# Shaping a nanobody interface against ATPase P

The target, bacterial ATPase P: MIQLNIPGNADAVIKNVVFDMNGTIAEDGIITDSVVQLLNELSKKVNIYVITSDTFGTASESVKDLIKCKLYIIKGKNSAEKKKDIVYKLGYSETVVIGNGHNDYAMFKQGFIGIGIMGVEGLSLKAALHCDIIIGKIEDAINLLLKPKRLIATLRY

The starting nanobody: QVQLQESGGGLVQPGGSLRLSCSASGSKQPLFLMGWYRQALGKQRELVANIFETGTKYYIDSVKGRFTISRDNAKNMVYLQMNSLKPEDTAVYFCNADEDDDDNFELANDYWGQGTQVTVSS

This is the structural model for those sequences.
Amino acid sequence: MIQLNIPGNADAVIKNVVFDMNGTIAEDGIITDSVVQLLNELSKKVNIYVITSDTFGTASESVKDLIKCKLYIIKGKNSAEKKKDIVYKLGYSETVVIGNGHNDYAMFKQGFIGIGIMGVEGLSLKAALHCDIIIGKIEDAINLLLKPKRLIATLRY
Amino acid sequence: QVQLQESGGGLVQPGGSLRLSCSASGSKQPLFLMGWYRQALGKQRELVANIFETGTKYYIDSVKGRFTISRDNAKNMVYLQMNSLKPEDTAVYFCNADEDDDDNFELANDYWGQGTQVTVSS
């Protein structure tokens, strides 16, 4: 777990991190070695969950083989609501959510801290309206959690 | 196919205690997450408590310190000890389980019990 003592806020404990896959941890269906290494370092501290609609892509295989996490595959309609429901059932007040897409807006509203990734696919404006932090590189977002003083400095007064 | 069966509901006075039990049968995969939801008359179903296969627990604020969730992985049982019950705890309580799908990485099946009534009344 990660302990967060943010001045001006109640103390919090982060036990879960939920990542959307495409446009967040994967670019063009590929998860880089550096992201794999950082996610596996993060998995020593928190439970990692990855959400995707992609059943058979290269990124799904990399997650399955290389990263200590639970993979949620979402099929069909109402993807934003399904993402929100996953965050809710994991214990939303102890969960950080990280994504970029339009369909991430509902899970950003549900999670304790939302981190929007403004990378090569961009960050949906609808999703961004519900984020606490916007960051350009996924590696830097993972490092906010591995080096939580950075995260606290951003969220405090 | 996972089947969930709740027991232990009933009528109790305010300040009283109840212990809910849920047995899971038919699982061929580990039950990653088990827990309790409740639905009061005219309200939406809400999470009460969850417990992961690792023993990690989560509670909503209104039950913290009064309710204790536990599980017995050998028996595939989850329990909810409810102390200091209040009238606002009156609801149908549903057992929920999420099965860990080991090699498919598809969305795990989300299973529900039939529910057991808890009534807190003078």

Numbering runs sequentially along each chain, without an antibody scheme. All structures and effects on binding are computed estimates, untested by experiment.

The site spans a target strand, K70 to I73, and a helix bearing Y88, K89 and L90. In the starting model, binder L33, N50, D98 and D110 surround target K89, while binder L47 meets target Y88. Binder F32 rests on target Y49 and K70, and binder D100 pairs with that lysine's charge. The binder's CDR3 loop also touches the strand through F105 and L107.

Each mutant is made from, and compared with, the working design, the best binder so far.

## 1. F52→L + F105→V

With F52→L + F105→V, the binder is expected to bind about as tightly as before. F52 lies against target L90, and F105 against target K64, L71 and I73. Their smaller replacements only graze the target, and binder E106 loses its salt bridge to target K75. These contacts seem dispensable in this pose, but nothing is gained, so the starting sequence stays.

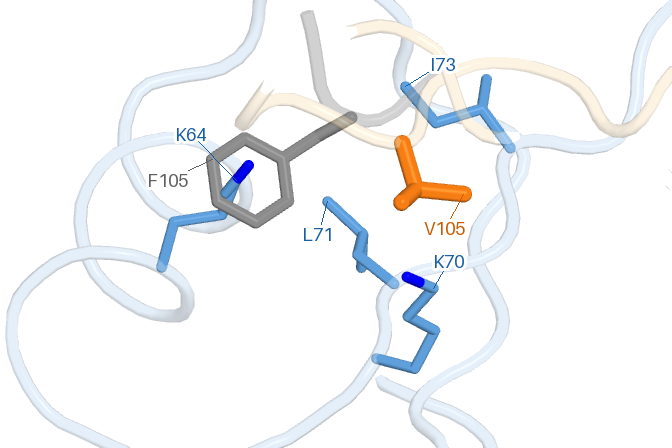
F105→V near target K64, K70, L71 and I73, with the old side chain gray, the new one orange and target residues blue. In every panel, a dashed line is a polar contact in that particular model; the discussion ignores those that don't recur across predictions.

## 2. D101→I + D110→N

The predicted outcome of D101→I + D110→N is a large loss, with no dependable model of the complex. D101 has no stable target contact, whereas D110 forms a salt bridge with target K89. Asparagine keeps the size but removes the charge, a plausible cost, although the isoleucine may also contribute.

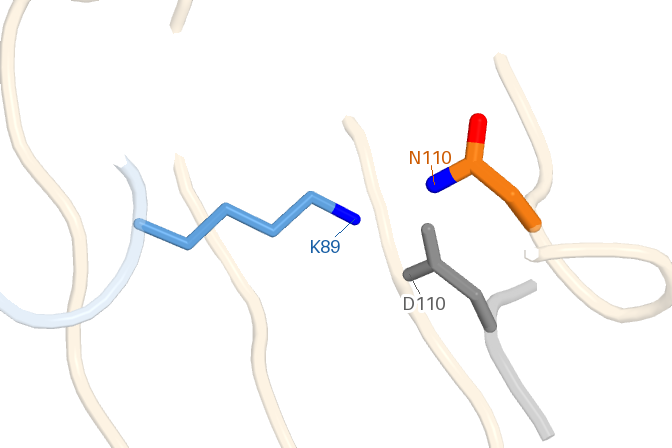
D110→N beside target K89.

## 3. N50→Q + D101→Y

The computed verdict on N50→Q + D101→Y is strongly detrimental, and the binder's placement becomes uncertain. N50, in CDR2, hydrogen-bonds to the backbone of target K89. Such bonds demand precise geometry, which glutamine's extra carbon could spoil. The bulky tyrosine at 101 is another possible cause.

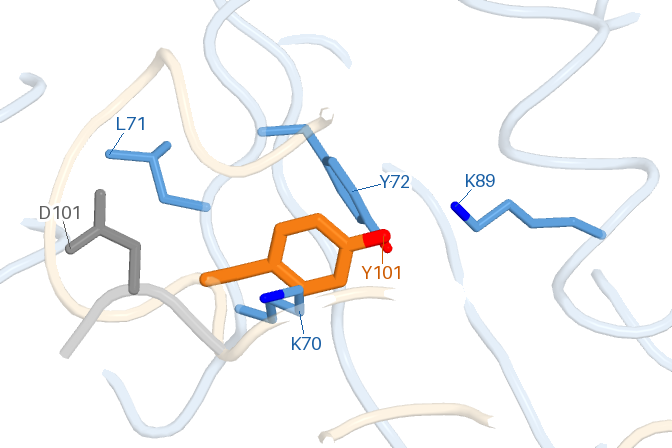
D101→Y, overlaid on the earlier pose, near target K70, L71, Y72 and K89.

## 4. L33→A + Y58→N + D110→N

For L33→A + Y58→N + D110→N, predicted binding decreases sharply, and no reliable pose emerges. L33 and D110 give target K89 a nonpolar neighbor and a counter-charge. Y58, in CDR2, lies against target G91 and E94 and hydrogen-bonds to target S93. With all three altered together, we cannot assign the loss.

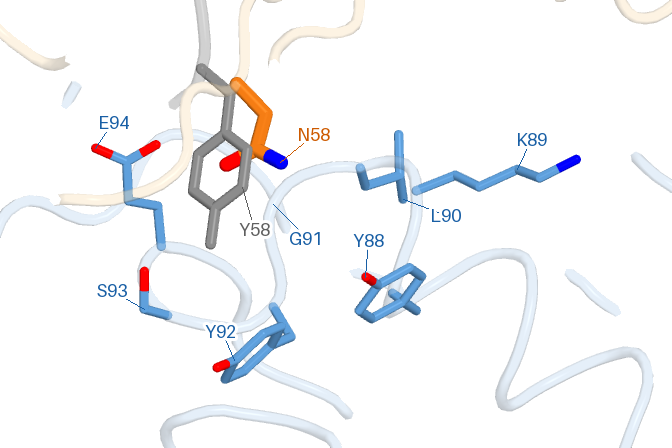
Y58→N beside the target stretch from Y88 to E94.

## 5. L33→W + D98→N + D101→T

It would seem that L33→W + D98→N + D101→T leaves predicted affinity lower, with the pose unresolved. L33 and D98 both press against target K89, and D98 also pairs with its charge. Tryptophan may crowd the lysine while asparagine withdraws a salt bridge. The share of D101→T is unknown.

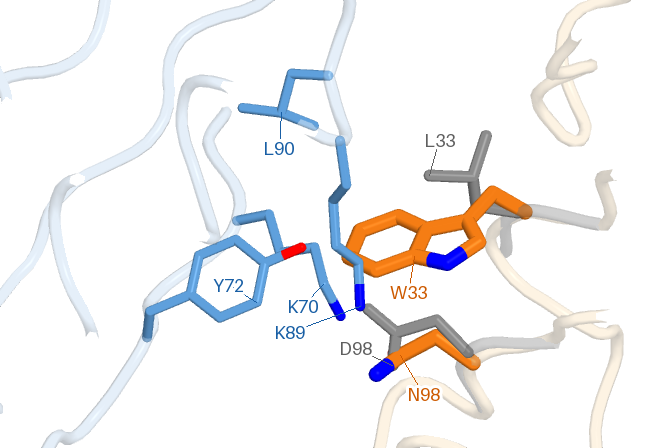
L33→W and D98→N, overlaid on the earlier pose, near target K70, Y72, K89 and L90.

## 6. N50→D + Y58→F

In the presence of N50→D + Y58→F, modeled binding appears greatly diminished, and the complex is poorly defined. Aspartate lacks the hydrogen-bond donor that N50 can offer the backbone of target K89. Phenylalanine lacks the hydroxyl that Y58 can offer target S93. Either small chemical change could matter.

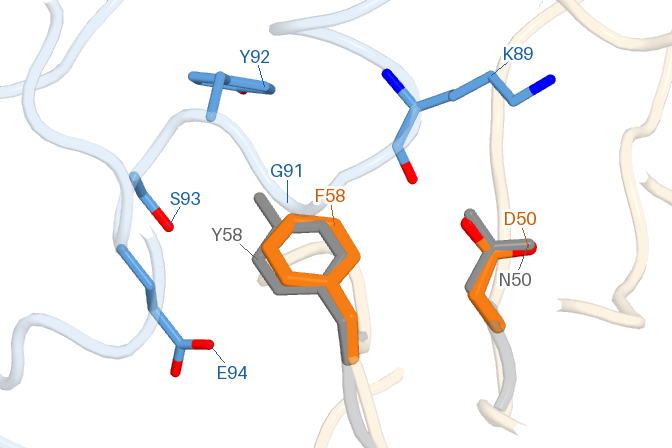
Y58→F and N50→D, overlaid on the earlier pose, near target K89, G91, S93 and E94.

## 7. T56→N + E106→S + A108→I

With T56→N + E106→S + A108→I, the binder is expected to bind more tightly. Position 56 trades a glancing contact with target K15 for one with target N47. S106 gives up the salt bridge to target K75 and merely brushes target I73. A108 grazes target K70, but I108 finds no lasting partner. Binder L107 also loses its backbone hydrogen bond to target I73.

The contacts do not explain the gain. All three mutations enter the working design.

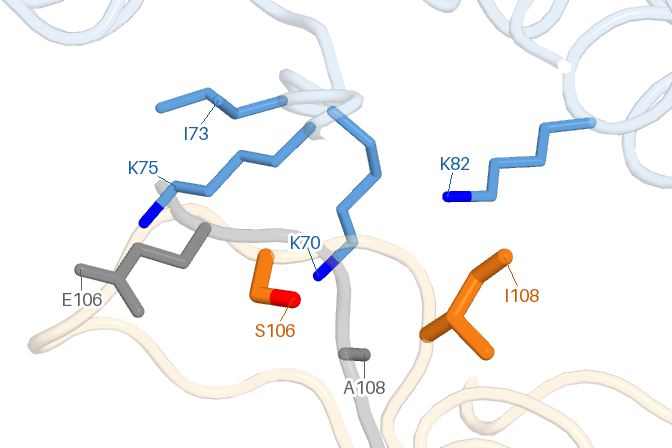
E106→S and A108→I near target K70, I73, K75 and K82.

## 8. D98→Y

The predicted outcome of D98→Y is a severe loss, leaving no trustworthy pose. Here a single mutation isolates the position. Aspartate sits against target K89 and forms a salt bridge with it. A large neutral ring cannot supply that charge and probably fits the space poorly.

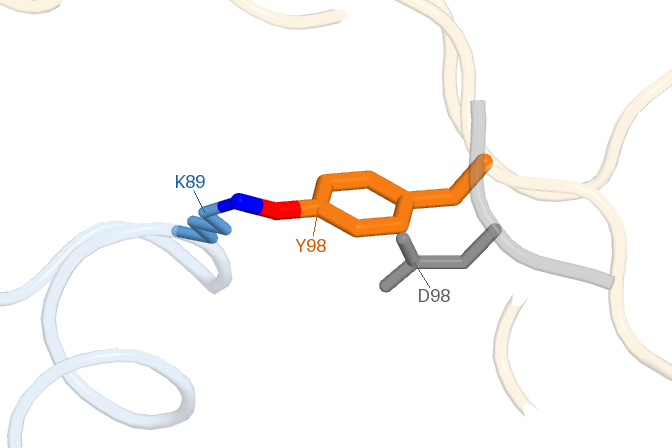
D98→Y beside target K89.

## 9. D98→G + F105→L

The modeled verdict on D98→G + F105→L is highly unfavorable, and the binder has no clear placement. Glycine removes the side chain that pairs with target K89, while leucine replaces the ring against target K64 and L71. Since mutant 1 tolerates a smaller residue at 105, the missing aspartate is the likelier cause.

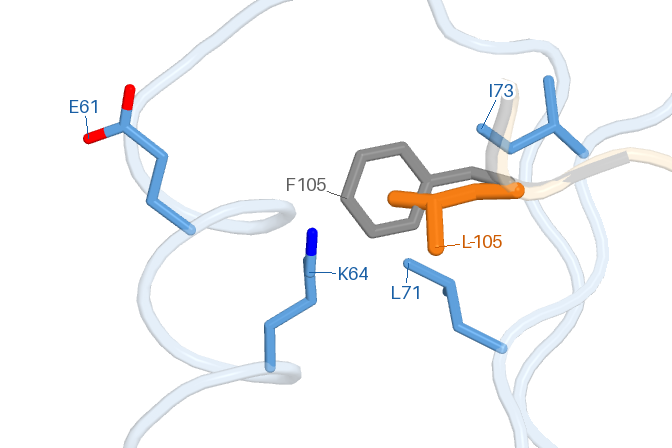
F105→L near target E61, K64, L71 and I73.

## 10. Y58→N

For Y58→N, predicted binding increases greatly. The tyrosine's contacts with target G91, S93 and E94 disappear, the asparagine only skims target K89, L90 and G91, and the binder shifts. Binder L47 loses its backbone hydrogen bond to target Y88 but now rests on target K89, and binder I60 reaches target Y88. Binder N104 gains a backbone hydrogen bond to target K68, while D98 no longer packs against target K89.

We can infer that the large ring was holding the binder in a less favorable pose. Mutant 4 contains the same mutation, so its loss probably reflects the accompanying mutations or the earlier background. Y58→N joins the working design.

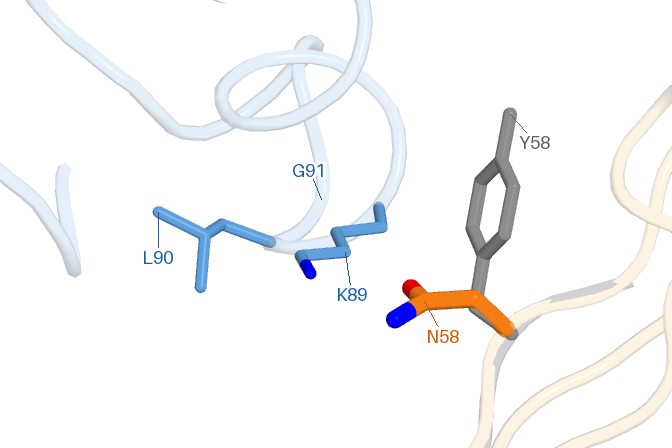
Y58→N near target K89, L90 and G91, with the old binder overlaid on the new pose.

## 11. F32→V + N58→Q + I108→V

It would seem that F32→V + N58→Q + I108→V leaves computed affinity far lower, without a credible pose. F32, in CDR1, covers target Y49 and K70. In the shifted working design, I108 lies along target K70, L71 and Y72 and bonds to the L71 backbone. Two valines offer less nonpolar surface, and glutamine lengthens a side chain that only skims the target. Their effects cannot be separated.

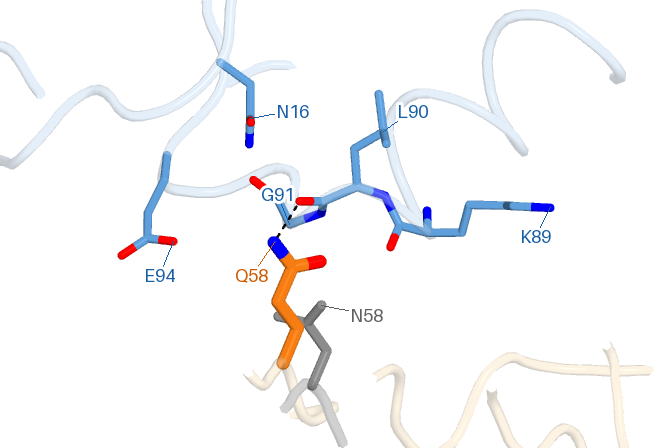
N58→Q near target N16, K89, L90, G91 and E94.

## 12. L33→F + N104→Y

In the presence of L33→F + N104→Y, predicted binding appears much weaker, and the pose is uncertain. L33 touches target K89, and N104 makes backbone hydrogen bonds with target K68 and C69. Tyrosine has the same backbone groups, but either new ring might prevent a close approach.

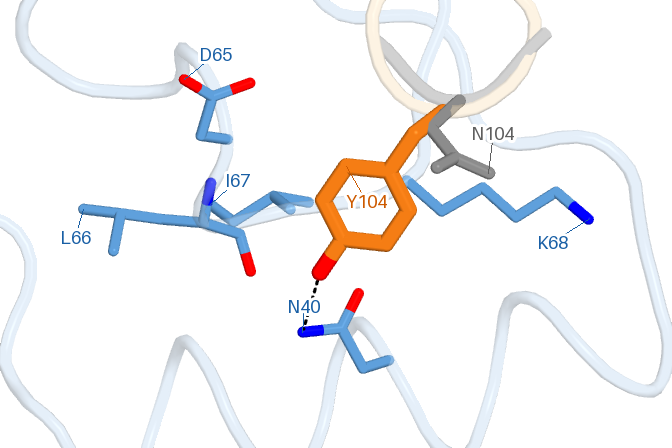
N104→Y near target N40, D65, L66, I67 and K68.

## 13. N104→D + F105→Y + S106→M

With N104→D + F105→Y + S106→M, the binder is expected to bind far less tightly. D104 gains a salt bridge to target K64 but drops the backbone bonds to target K68 and C69. Y105 leaves the phenylalanine's seat on target S60 and V63, only grazing target C69 and K70. M106 touches target C69 but, of serine's backbone bonds to target C69 and L71, keeps only the second. Binder I108 also loses its packing on target L71.

One new charge pair apparently cannot repay the weakened backbone pairing.

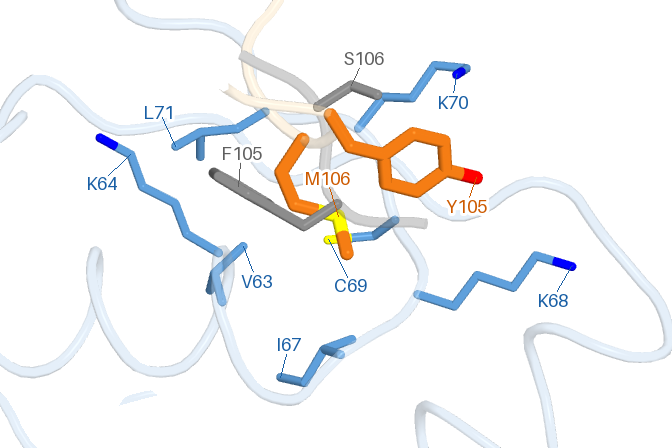
F105→Y and S106→M near target V63, K64, C69, K70 and L71, with the old binder overlaid on the new pose.

## 14. D98→Y

The predicted outcome of D98→Y on the current working design is again a large loss, with no settled pose. D98 now hydrogen-bonds to target Y72 as well as pairing with target K89. The result suggests that a short, acidic side chain suits this spot in both poses.

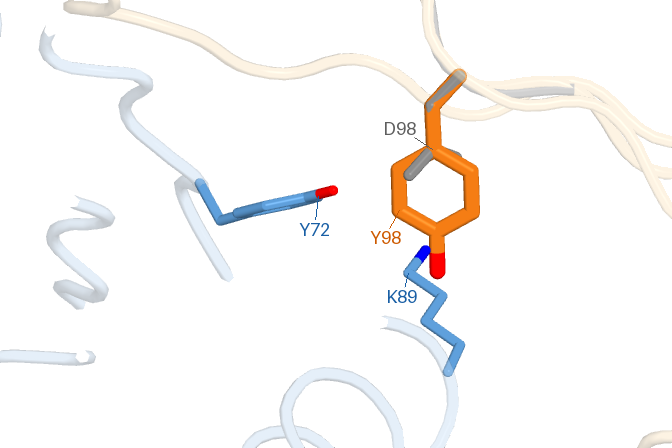
D98→Y, overlaid on the earlier pose, beside target Y72 and K89.

## 15. L33→T + S106→F

The computed verdict on L33→T + S106→F is very damaging. Threonine fails to keep leucine's contact with target K89. F106 packs against target S60, K64 and L71, retaining the backbone bond to L71 but losing the one to C69. The binder shifts, N104 loses both its backbone bonds, and F105 leaves target S60. The new ring may displace its neighbors, although L33→T could also account for the loss.

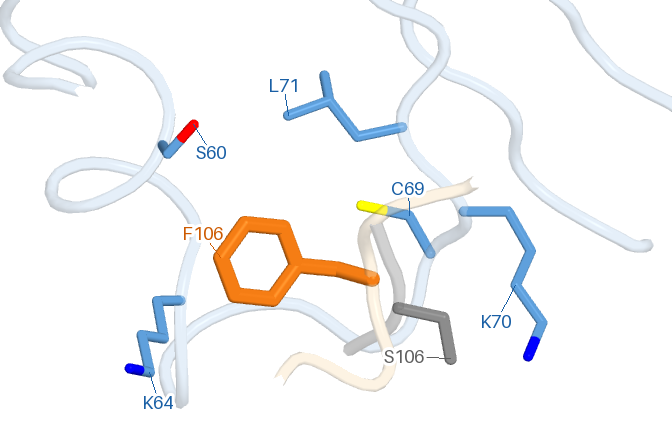
S106→F near target S60, K64, C69, K70 and L71.

## 16. F32→I + L33→Y + N104→W

For F32→I + L33→Y + N104→W, predicted binding falls steeply, and no convincing complex forms. The mutations remove the ring over target Y49 and K70, add one beside target K89, and add another where CDR3 meets the backbone of target K68 and C69. Any of these could disturb the fit.

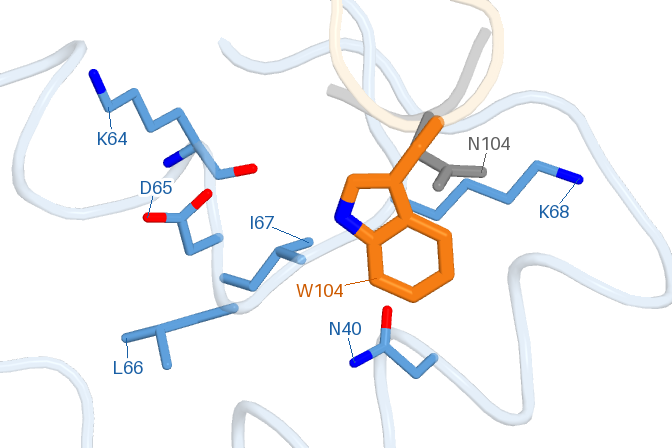
N104→W near target N40, K64, D65, L66, I67 and K68.

## 17. L33→F

It would seem that L33→F alone leaves modeled affinity much lower, with no reliable placement. This mutation could therefore explain mutant 12 without N104→Y. Both side chains are hydrophobic, so leucine's shape probably matters against target K89. That fits the losses with smaller and larger residues here, though those come with other mutations.

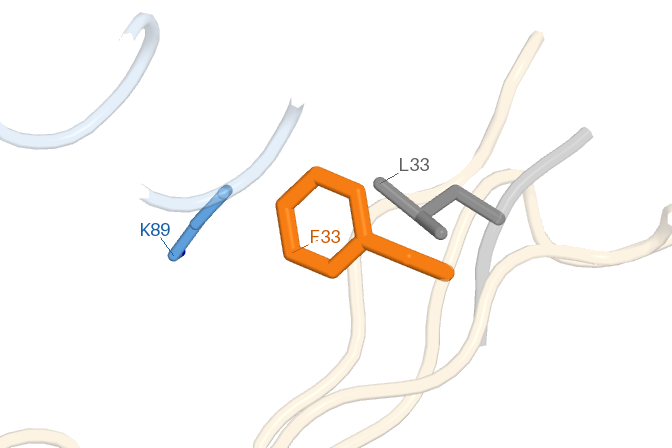
L33→F beside target K89.

## 18. L107→V + D110→E

In the presence of L107→V + D110→E, predicted binding appears enhanced. Valine preserves leucine's packing on target L71 and I73. D110 has no stable contact in the shifted pose, whereas the longer glutamate restores a salt bridge to target K89. Binder N104 loses its bond to target K68, and I108 its packing on target L71. The added reach is a plausible source of the gain, but neither mutation is tested alone. Both are kept.

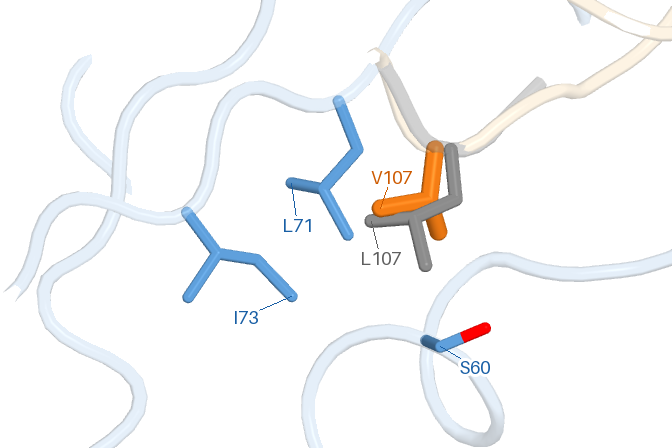
L107→V near target S60, L71 and I73.

## The final design and what the target wants

Mutant 18 is the best overall, with a confidently modeled interface and predicted binding far better than at the start. It carries T56→N + Y58→N + E106→S + L107→V + A108→I + D110→E.

Its sequence: QVQLQESGGGLVQPGGSLRLSCSASGSKQPLFLMGWYRQALGKQRELVANIFETGNKNYIDSVKGRFTISRDNAKNMVYLQMNSLKPEDTAVYFCNADEDDDDNFSVINEYWGQGTQVTVSS

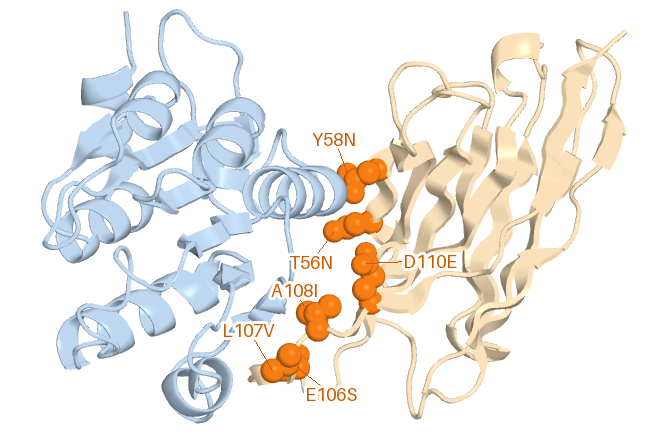
The final complex, with the target pale blue, the binder pale orange and side chains that differ from the start as orange spheres.

The predictions favor a binder that encloses target K89. Leucines 33 and 47 supply nonpolar packing, N50 bonds to its backbone, and D98 and E110 answer its charge. Nearby, binder F52 and I60 cover target L90 and Y88, and a short asparagine at 58 appears to allow a better pose than tyrosine.

They also favor CDR3 pairing with the target strand, through backbone bonds from N104, S106 and I108 to target C69 and L71. Hydrophobic F105, V107 and I108 cover this strand and, through F105, the neighboring target S60, V63 and K64. Binder F32 and D100 give target K70 packing and a counter-charge.

The clearest things to avoid are aromatic rings at 33 and 98. Combined mutants also suggest caution about replacing F32 or N50, neutralizing 110, or adding bulk at 104 and 106. In these models, a new contact is a poor trade when it disturbs the surroundings of target K89 or the backbone pairing.